The site on this bacterial YlxR domain-containing protein is crowded with arginine and lysine. A binder has to cover these positive charges while compensating for the water it strips from them, and there is little hydrophobic surface to help. The binder here is an antibody Fv.

Target sequence: MKGKKKSPLRKCVITNDMKPKKELIRIVRTPEGEVLLDHTSKKSGRGAYISSDQSVIEEAKKKNTLARHLKVDIPEQLYEELLLEANKGNKS

Starting design: VH: QVQLVQSGAEVKKPGSSVKVSCKASGGTFRDYEHHWVRQAPGQGLEWMGEIMLIGDSTDYNQRFKGRVTITADESTSTAYMELSSLRSEDTAVYYCARLRWAPDGEVTVIWGQGTLVTVSS VL: DIVMTQTPLSLSVTPGQPASISCRSSQSLGKSQAKRGIHWYLQKPGQSPQLLIYELSNRASGVPDRFSGSGSGTDFTLKISRVEAEDVGVYYCMQRDKPPDTFGQGTKLEIK

Computed backbone of the complex, before any changes:
Amino acid sequence: MKGKKKSPLRKCVITNDMKPKKELIRIVRTPEGEVLLDHTSKKSGRGAYISSDQSVIEEAKKKNTLARHLKVDIPEQLYEELLLEANKGNKS
Amino acid sequence: QVQLVQSGAEVKKPGSSVKVSCKASGGTFRDYEHHWVRQAPGQGLEWMGEIMLIGDSTDYNQRFKGRVTITADESTSTAYMELSSLRSEDTAVYYCARLRWAPDGEVTVIWGQGTLVTVSS
Amino acid sequence: DIVMTQTPLSLSVTPGQPASISCRSSQSLGKSQAKRGIHWYLQKPGQSPQLLIYELSNRASGVPDRFSGSGSGTDFTLKISRVEAEDVGVYYCMQRDKPPDTFGQGTKLEIK
Repeated sequence: MKGKKKSPLRKCVITNDMKPKKELIRIVRTPEGEVLLDHTSKKSGRGAYISSDQSVIEEAKKKNTLARHLKVDIPEQLYEELLLEANKGNKS
Repeated sequence: QVQLVQSGAEVKKPGSSVKVSCKASGGTFRDYEHHWVRQAPGQGLEWMGEIMLIGDSTDYNQRFKGRVTITADESTSTAYMELSSLRSEDTAVYYCARLRWAPDGEVTVIWGQGTLVTVSS
Repeated sequence: DIVMTQTPLSLSVTPGQPASISCRSSQSLGKSQAKRGIHWYLQKPGQSPQLLIYELSNRASGVPDRFSGSGSGTDFTLKISRVEAEDVGVYYCMQRDKPPDTFGQGTKLEIK
């Protein structure tokens, strides 16, 4: 069946581009207030998607876009995790 | 130019549920945060929660202890708020509000007309 | 939850005179990366609320420049440089920095 491997589209909060979910990383602020990368896309809470792209992640950090969208401070460690996740895709 | 139209007033018995709808007459449904705020008679505003489709996001005021459920139907441009296990202190006007950030950071908020829900025995 | 406390709770102003409404948060705002601070809404008699000021000091579209917002930390102020008859209603401050979103209890402004 055509399209059975297609990821649903979501919007990158930095670029506003619609992309397959597999090209995005979801960050969630849980109901308990914890801020995490959500590899499952199933965690409950306030979510945002960002491109799995180093320059986009660096722009997000510079402008605090994730903090504004998630209504919470973003730990420096989270940006490091995002960059590591994006770098896995850079081996192409 | 975008207007939010809410469902009509309701009278409910304690222990029942109410579901209020909020339909936009225009605009892009996915671009908004969809908020619900209530106002008891003679009282101030109380935030209940929100849904935002672009992030698969829900966020609820824990004061309601899971009694509130916010959903959205993009195909009809309609948001819903359901409040269960109603009590007399839930008597209020229930507002929907839709909030959008423009790319330049400007914030737009559009409010529905409000829905009076009366809970009486 | 962050409690927002407004003073005064009611205010009667002669047209043309200034008005000032204070809002105090139970926790410091404005040190967050969000840096969004507080927002101000006006609810005119018989109407739904409308946004006046967002993110501390930015006027919403169509809001006259006689309205201004300022503050930091726990102390925030809405000022109306010259009150007009159309300004009557209840003013609410609101924070969206730390969930749940919370409003002040409101300040009723009347014309004398």

Every structure and binding verdict below comes from computation, not experiment. H: and L: mark the binder's heavy and light chains, and unprefixed residues are the target's. Numbering is sequential along each chain. Each mutant is built on and compared with the running best, initially the starting design, and its edits are kept only where stated.

## Mutant 1

H:Glu50→Trp and H:Ser57→Thr both alter CDR-H2. The glutamate forms salt bridges with Arg46 and Lys71, while the serine rests against Arg46 and hydrogen-bonds to the Gly47 backbone. Modelled with the target, this mutant is seemingly a far weaker binder. It has no reliable pose, but trading an acid between two cations for a bulky ring is a plausible cost.

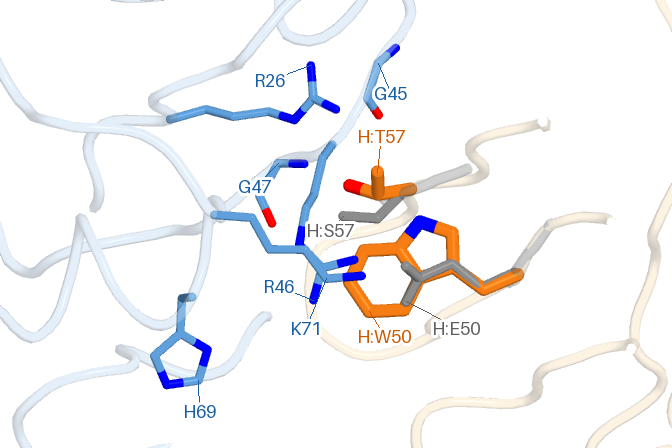
H:Glu50→Trp and H:Ser57→Thr overlaid on the earlier pose, with old side chains gray, new ones orange, and target residues including Arg46, Gly47 and Lys71 blue. Here and below, any dashes link polar atoms that lie close in one sampled model; only those that persist from model to model count as bonds in the text.

## Mutant 2

H:Ser57→Gln alone lengthens the side chain that meets Arg46 and Gly47. Once it is in place, the binder is predicted to hold the target more loosely. The new contacts are uncertain, though glutamine may be too long for a position so near the target's backbone.

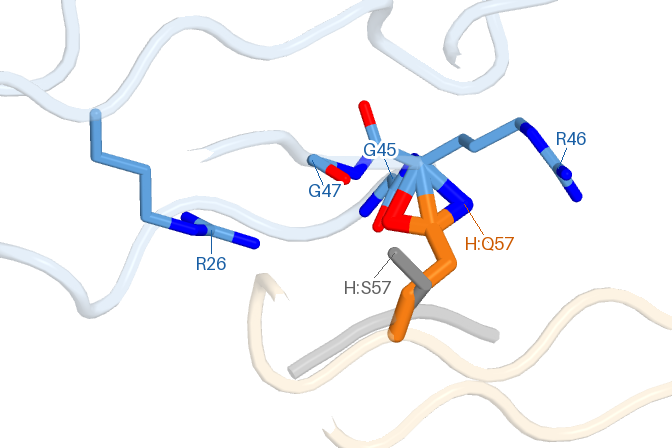
H:Ser57→Gln beside Arg26, Gly45, Arg46 and Gly47.

## Mutant 3

Consider H:Ser57→Gln again, now with L:Gln33→Met in CDR-L1. L:Gln33 lies against Asn64, Ala67, Asp73 and Ile74, and hydrogen-bonds to the Ile74 backbone. The pair greatly worsens predicted binding and yields no dependable pose. Since H:Ser57→Gln alone costs less, methionine probably adds damage, perhaps because it lacks the hydrogen-bonding amide.

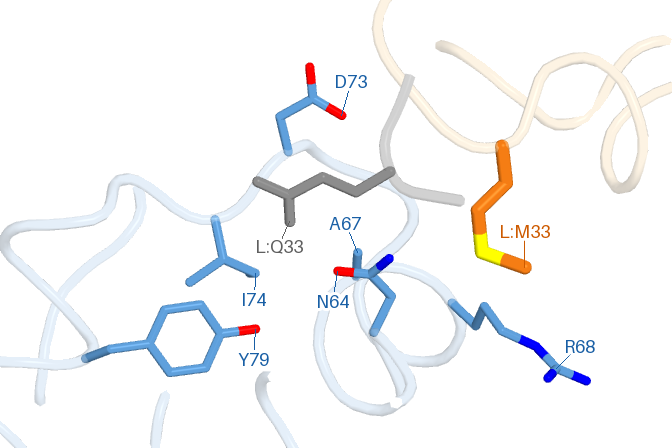
L:Gln33→Met overlaid on the earlier pose near Asn64, Ala67, Asp73 and Ile74.

## Mutant 4

H:Ser57→His and L:Gln33→Leu replace the same partners of the Gly47 and Ile74 backbones. Swapped into the running best, they severely impair computed binding. The binder's placement is unclear, but leucine cannot reproduce the amide's hydrogen bond, and histidine may crowd the serine's niche.

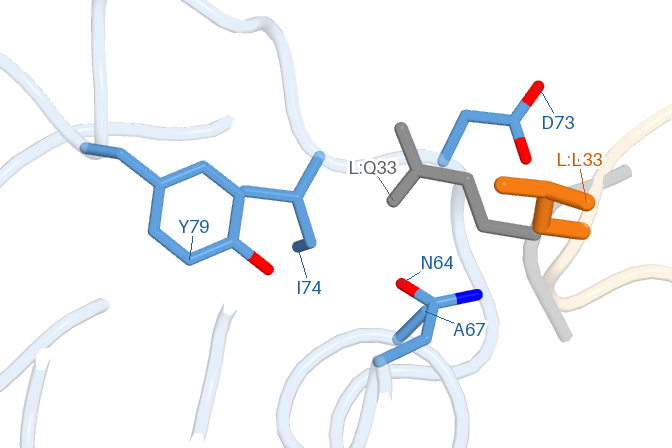
L:Gln33→Leu among Asn64, Ala67, Asp73 and Ile74.

## Mutant 5

H:Asp56→Arg reverses a charge that pairs with Arg10 and hydrogen-bonds to Tyr49, while H:Ser57→Ala removes the hydroxyl that reaches Gly47. The modelled mutant appears to be a weaker binder, with no settled pose. Repulsion from Arg10 and the missing hydroxyl could each contribute.

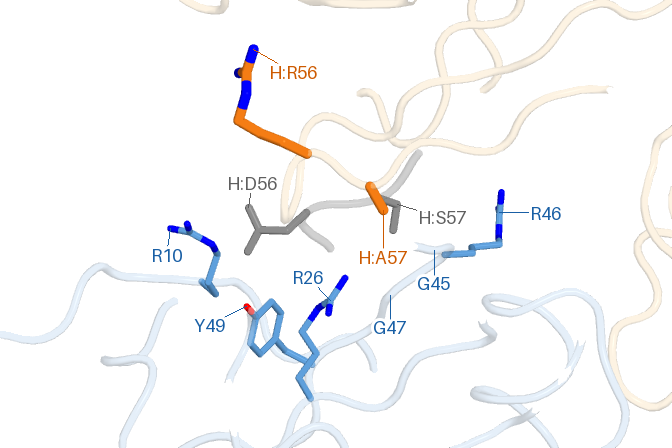
H:Asp56→Arg and H:Ser57→Ala overlaid on the earlier pose near Arg10, Arg26, Gly47 and Tyr49.

## Mutant 6

H:Asp59→Tyr replaces a salt-bridge partner of Arg29, and L:Pro99→Val changes a CDR-L3 residue touching Arg29 and Lys71. Once both are made, binding is expected to loosen. No trustworthy pose emerges, so lost charge pairing and a less rigid loop are only candidate explanations.

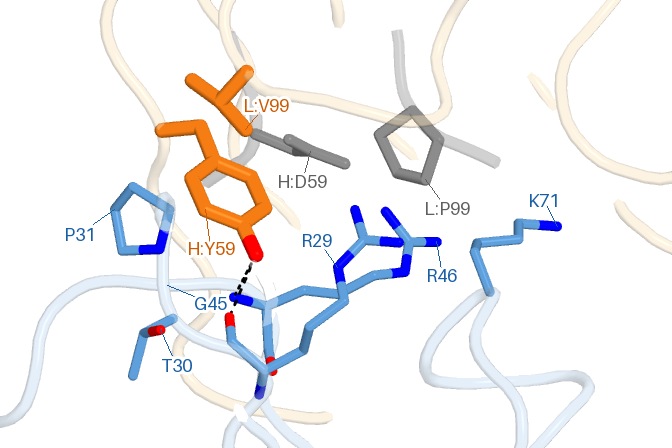
H:Asp59→Tyr and L:Pro99→Val near Arg29, Arg46 and Lys71.

## Mutant 7

Take H:Gly105→Trp, at a CDR-H3 position with no consistent contact, together with L:Pro99→Lys, beside Arg29 and Lys71. The combination worsens predicted binding and leaves the geometry unresolved. Lysine would bring positive charge to positive neighbours, and tryptophan may restrict a loop shape that glycine allows.

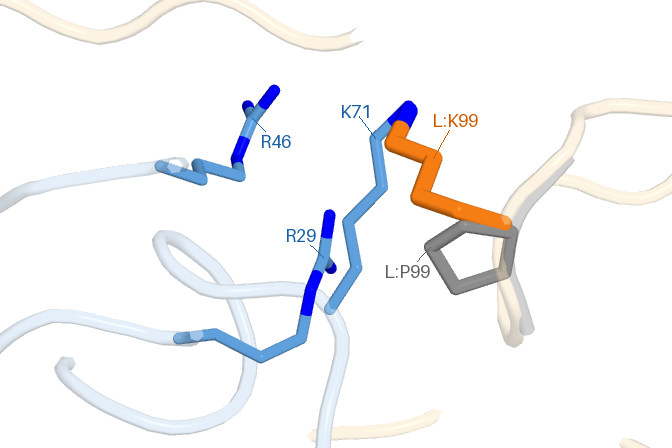
L:Pro99→Lys overlaid on the earlier pose near Arg29, Arg46 and Lys71.

## Mutant 8

H:Ser57→His returns at the Gly47 contact, joined by L:Arg36→Phe, which replaces an arginine lying against the like-charged Arg68. Introduced into the running best, the edits impair modelled binding, and no clear pose results. Any relief from repulsion may be outweighed by losing the serine, whose replacements have all appeared in poorer mutants.

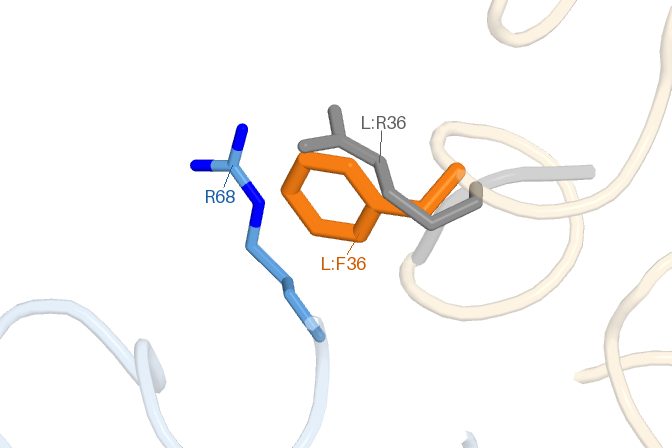
L:Arg36→Phe overlaid on the earlier pose beside Arg68.

## Mutant 9

H:Gly55→Asp adds a side chain where the backbone hydrogen-bonds to Arg26, and H:Trp101→Leu shrinks a CDR-H3 residue resting on Arg68. Modelled in complex, this mutant is seemingly a far stronger binder, and it becomes the running best.

H:Asp55 forms a salt bridge with Arg26 and hydrogen-bonds to the Gly47 backbone, while H:Leu101 fits against Arg68 and His69. Nearby, H:Asp31 gains packing with Lys11, H:Pro103 meets Asn16, and the H:Gly105 backbone bonds to Arg68. H:Asp56 gives up its hydrogen bonds to Arg26 and Tyr49, and H:Ser57 its packing with Arg46. The new charge pair and a better-seated CDR-H3 may both help, but their shares cannot be separated.

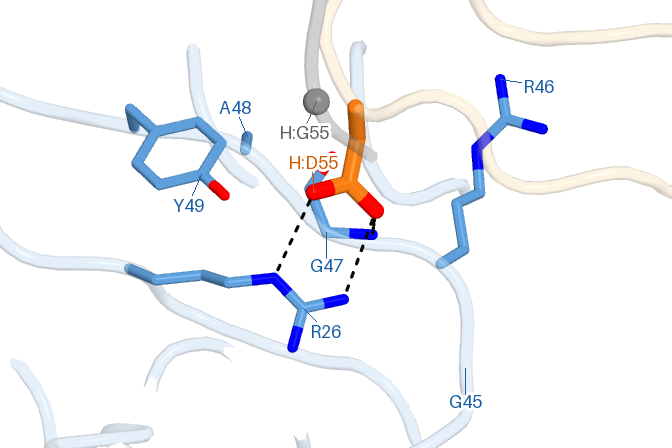
H:Gly55→Asp beside Arg26, Gly47 and Tyr49.

## Mutant 10

H:Met52→Trp enlarges a CDR-H2 residue lying against Arg46 and His69, and L:Ser32→Arg replaces one that grazes Asp73. With both installed, the binder is predicted to bind about as before, so neither is kept. Tryptophan preserves the packing and adds a hydrogen bond to the Gly47 backbone, while arginine finds no stable partner. Losses elsewhere, including L:Gln33's packing with Asn64 and backbone bond to Asp73, may cancel any gain.

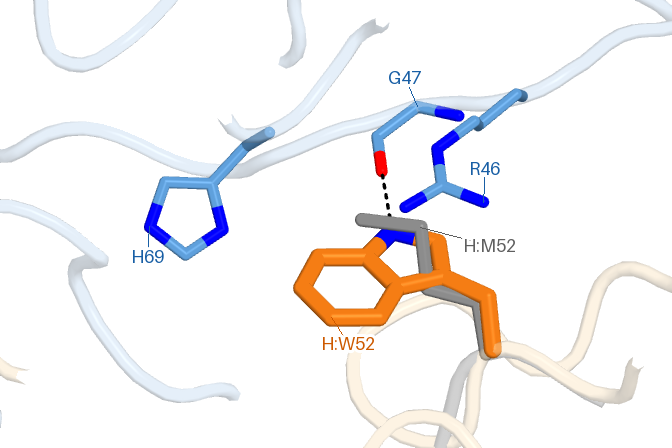
H:Met52→Trp beside Arg46, Gly47 and His69.

## Mutant 11

Consider H:Thr28→Asn, at a CDR-H1 position without a lasting contact, alongside L:Arg36→Ser, whose arginine now lies against Lys71. Together they improve predicted binding, and both are carried forward. The asparagine only brushes Met18, the serine has no steady partner, and L:Gln33 loses its packing with Ile74. These contacts do not explain the gain, though removing a cation near Lys71 might.

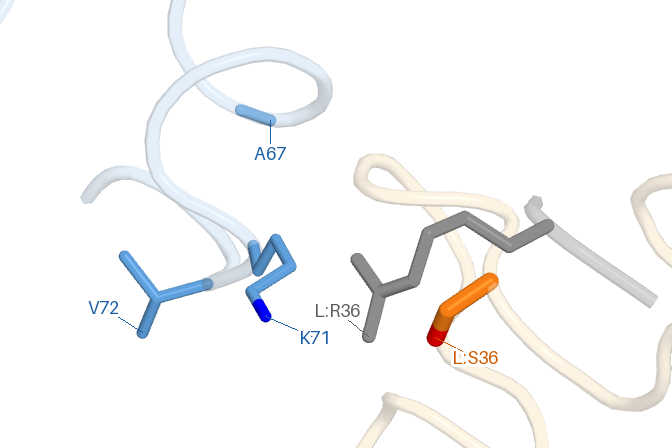
L:Arg36→Ser near Ala67, Lys71 and Val72.

## Mutant 12

L:Glu55→Ala in CDR-L2 and L:Asp101→Thr in CDR-L3 remove acids paired with Arg68 and Lys71, respectively. Swapped into the running best, they sharply impair computed binding, leaving no credible pose. Losing both charge pairs against so basic a surface is the likely cause, although they need not matter equally.

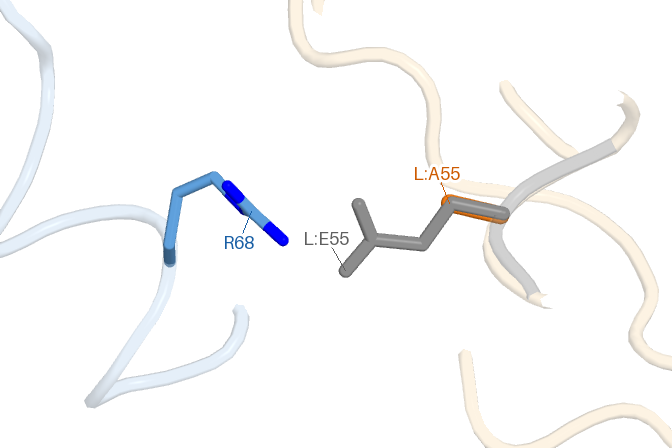
L:Glu55→Ala overlaid on the earlier pose beside Arg68.

## Mutant 13

H:Pro103→Val alters the contact with Asn16. L:Ala34→Ile enlarges a residue tucked against Ala67, Lys71 and Val72, its backbone bonded to Asp73. In the model, the mutant looks like a weaker binder. Valine still meets Asn16, but isoleucine gains Arg68 while losing Val72 and the Asp73 bond. The branched side chain may displace CDR-L1, and the missing proline may cost something too.

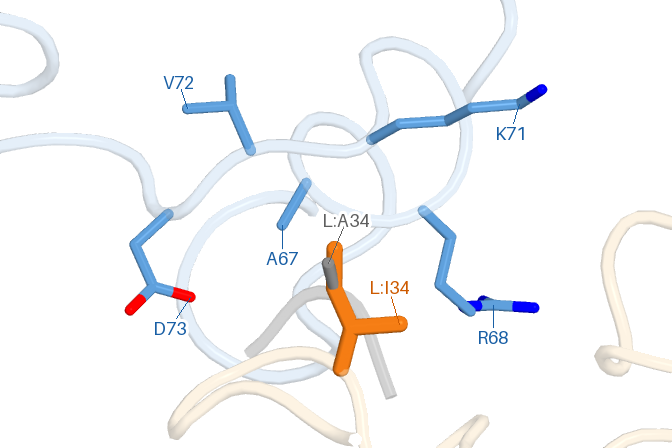
L:Ala34→Ile among Ala67, Arg68, Lys71, Val72 and Asp73.

## Mutant 14

H:Arg30→Val shortens a side chain lying along Met18 and the like-charged Arg10, while L:Gln33→Tyr replaces the amide bonded to the Ile74 backbone. Once these are in place, predicted binding is far looser. Valine loses steady contact with the target. Tyrosine spreads onto Arg68, Lys71 and Val72 but abandons Asn64 and Ile74, and L:Ala34 loses its bond to Asp73. Added packing seems a poor substitute for these hydrogen bonds, though either edit could drive the decline.

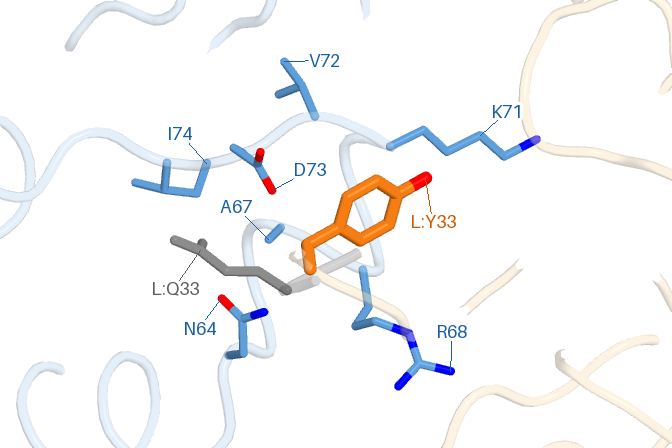
L:Gln33→Tyr near Ala67, Arg68, Lys71, Asp73 and Ile74.

## Mutant 15

Take H:Arg30→Glu, which reverses the charge beside Arg10 and Met18, with H:Asp56→Gly, which removes a salt bridge to Arg10. The pair worsens computed binding. Neither new residue holds a contact, and H:Asp55 loses its packing with Gly47. Like valine, glutamate may lack arginine's reach, so the deleted salt bridge goes unreplaced.

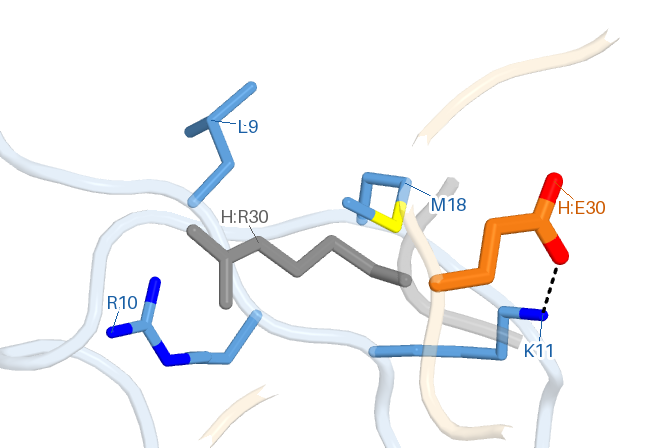
H:Arg30→Glu near Leu9, Arg10, Lys11 and Met18.

## Mutant 16

L:Ser32→Tyr replaces a serine that now hydrogen-bonds to Asp73. Placed in the running best, it impairs predicted binding. The ring lies against Ala67, Arg68 and Asp73, but the hydrogen bond disappears, and L:Ala34 loses its hold on Lys71, Val72 and Asp73. Tyrosine probably makes its contacts at the expense of the loop's close fit.

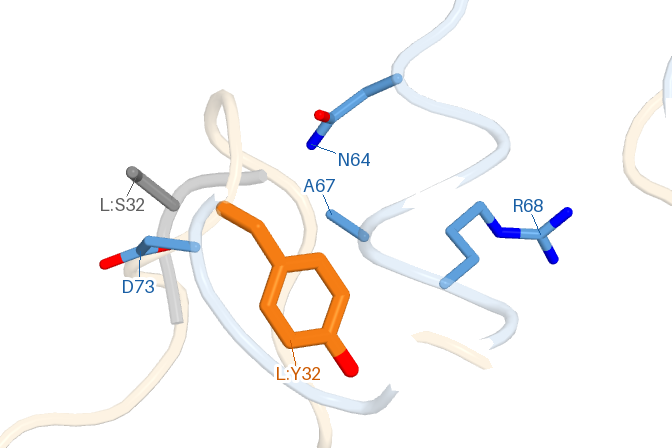
L:Ser32→Tyr near Asn64, Ala67, Arg68 and Asp73.

## Mutant 17

H:Pro103→Asp puts an acid where proline rests on Asn16. Modelled with the target, this mutant is seemingly a weaker binder. Aspartate hydrogen-bonds to Asn16, but H:Arg30 loses Met18, as it also does in the mutant carrying H:Val103. Proline's ring may hold CDR-H3 in a shape that neither replacement maintains.

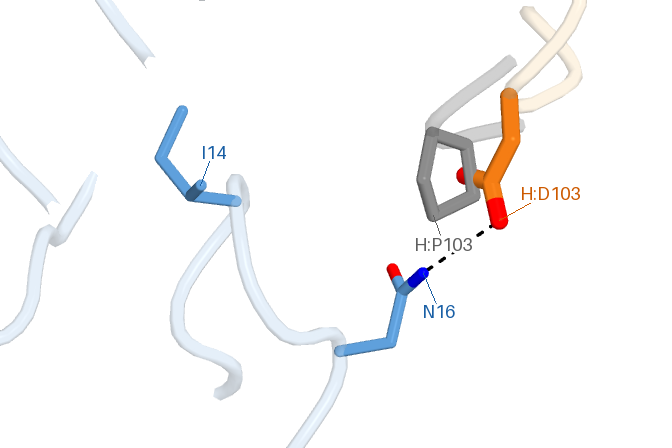
H:Pro103→Asp beside Ile14 and Asn16.

## Mutant 18

H:Met52→Ser trims a side chain resting against Arg46. Once the edit is made, the binder is predicted to hold the target more tightly, and this mutant becomes the running best. Serine only skims Arg46, and the salt bridge from L:Asp101 to Lys71 is lost, so the contacts do not explain the gain. Polarity may suit this charged neighbourhood; simple crowding is less convincing, since the tryptophan-containing mutant is tolerated.

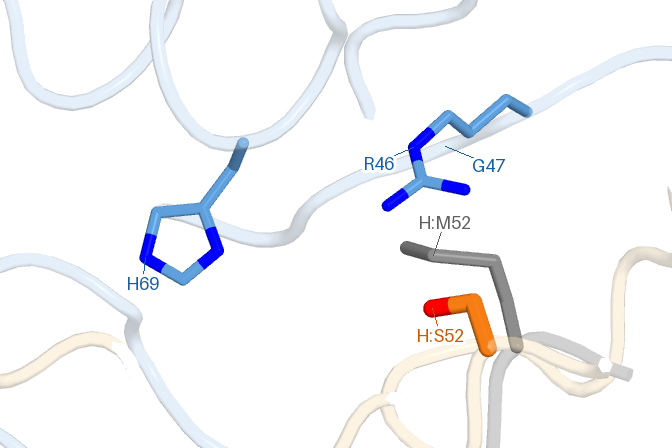
H:Met52→Ser beside Arg46, Gly47 and His69.

## The resulting design

Mutant 18 is the overall best, with far better predicted binding than the start. It carries H:Thr28→Asn, H:Met52→Ser, H:Gly55→Asp, H:Trp101→Leu and L:Arg36→Ser.

Final sequence: VH: QVQLVQSGAEVKKPGSSVKVSCKASGGNFRDYEHHWVRQAPGQGLEWMGEISLIDDSTDYNQRFKGRVTITADESTSTAYMELSSLRSEDTAVYYCARLRLAPDGEVTVIWGQGTLVTVSS VL: DIVMTQTPLSLSVTPGQPASISCRSSQSLGKSQAKSGIHWYLQKPGQSPQLLIYELSNRASGVPDRFSGSGSGTDFTLKISRVEAEDVGVYYCMQRDKPPDTFGQGTKLEIK

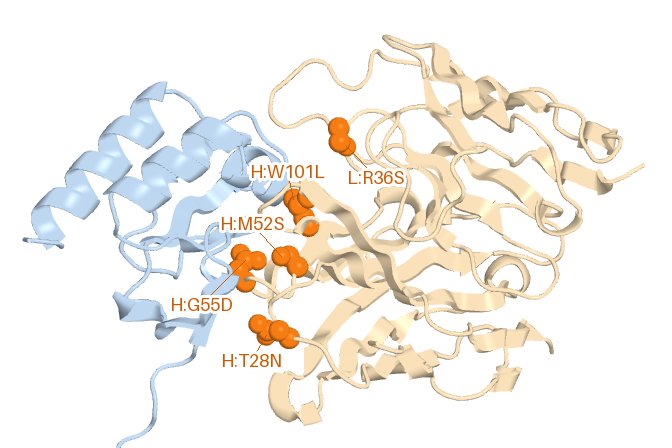
The whole final complex, with the target pale blue, the binder pale orange, and side chains that differ from the start as orange spheres.

The predictions favor acids placed directly against the target's cations: H:Asp31 at Lys11, H:Glu33 and H:Glu50 at Arg46, H:Glu50 also at Lys71, H:Asp55 at Arg26, and L:Glu55 at Arg68. Moderate nonpolar side chains supply packing, with H:Ile54 against Val13 and His69, H:Leu101 against Arg68 and His69, and H:Pro103 against Ile14 and Asn16.

Around Asp73 and Ile74, they favor the hydrogen bonds of a closely fitted CDR-L1, with small L:Ser32 and L:Ala34 flanking the amide of L:Gln33. Small polar residues also suit CDR-H2, as H:Ser52 and H:Ser57 show, while the long H:Arg30 seems worth keeping despite its charge.

The models argue against stripping away paired acids, adding cations beside the target's own, or exchanging CDR-L1's hydrogen bonds for bulk. Extra negative charge is favored only where it can reach a positive partner and preserve the surrounding fit.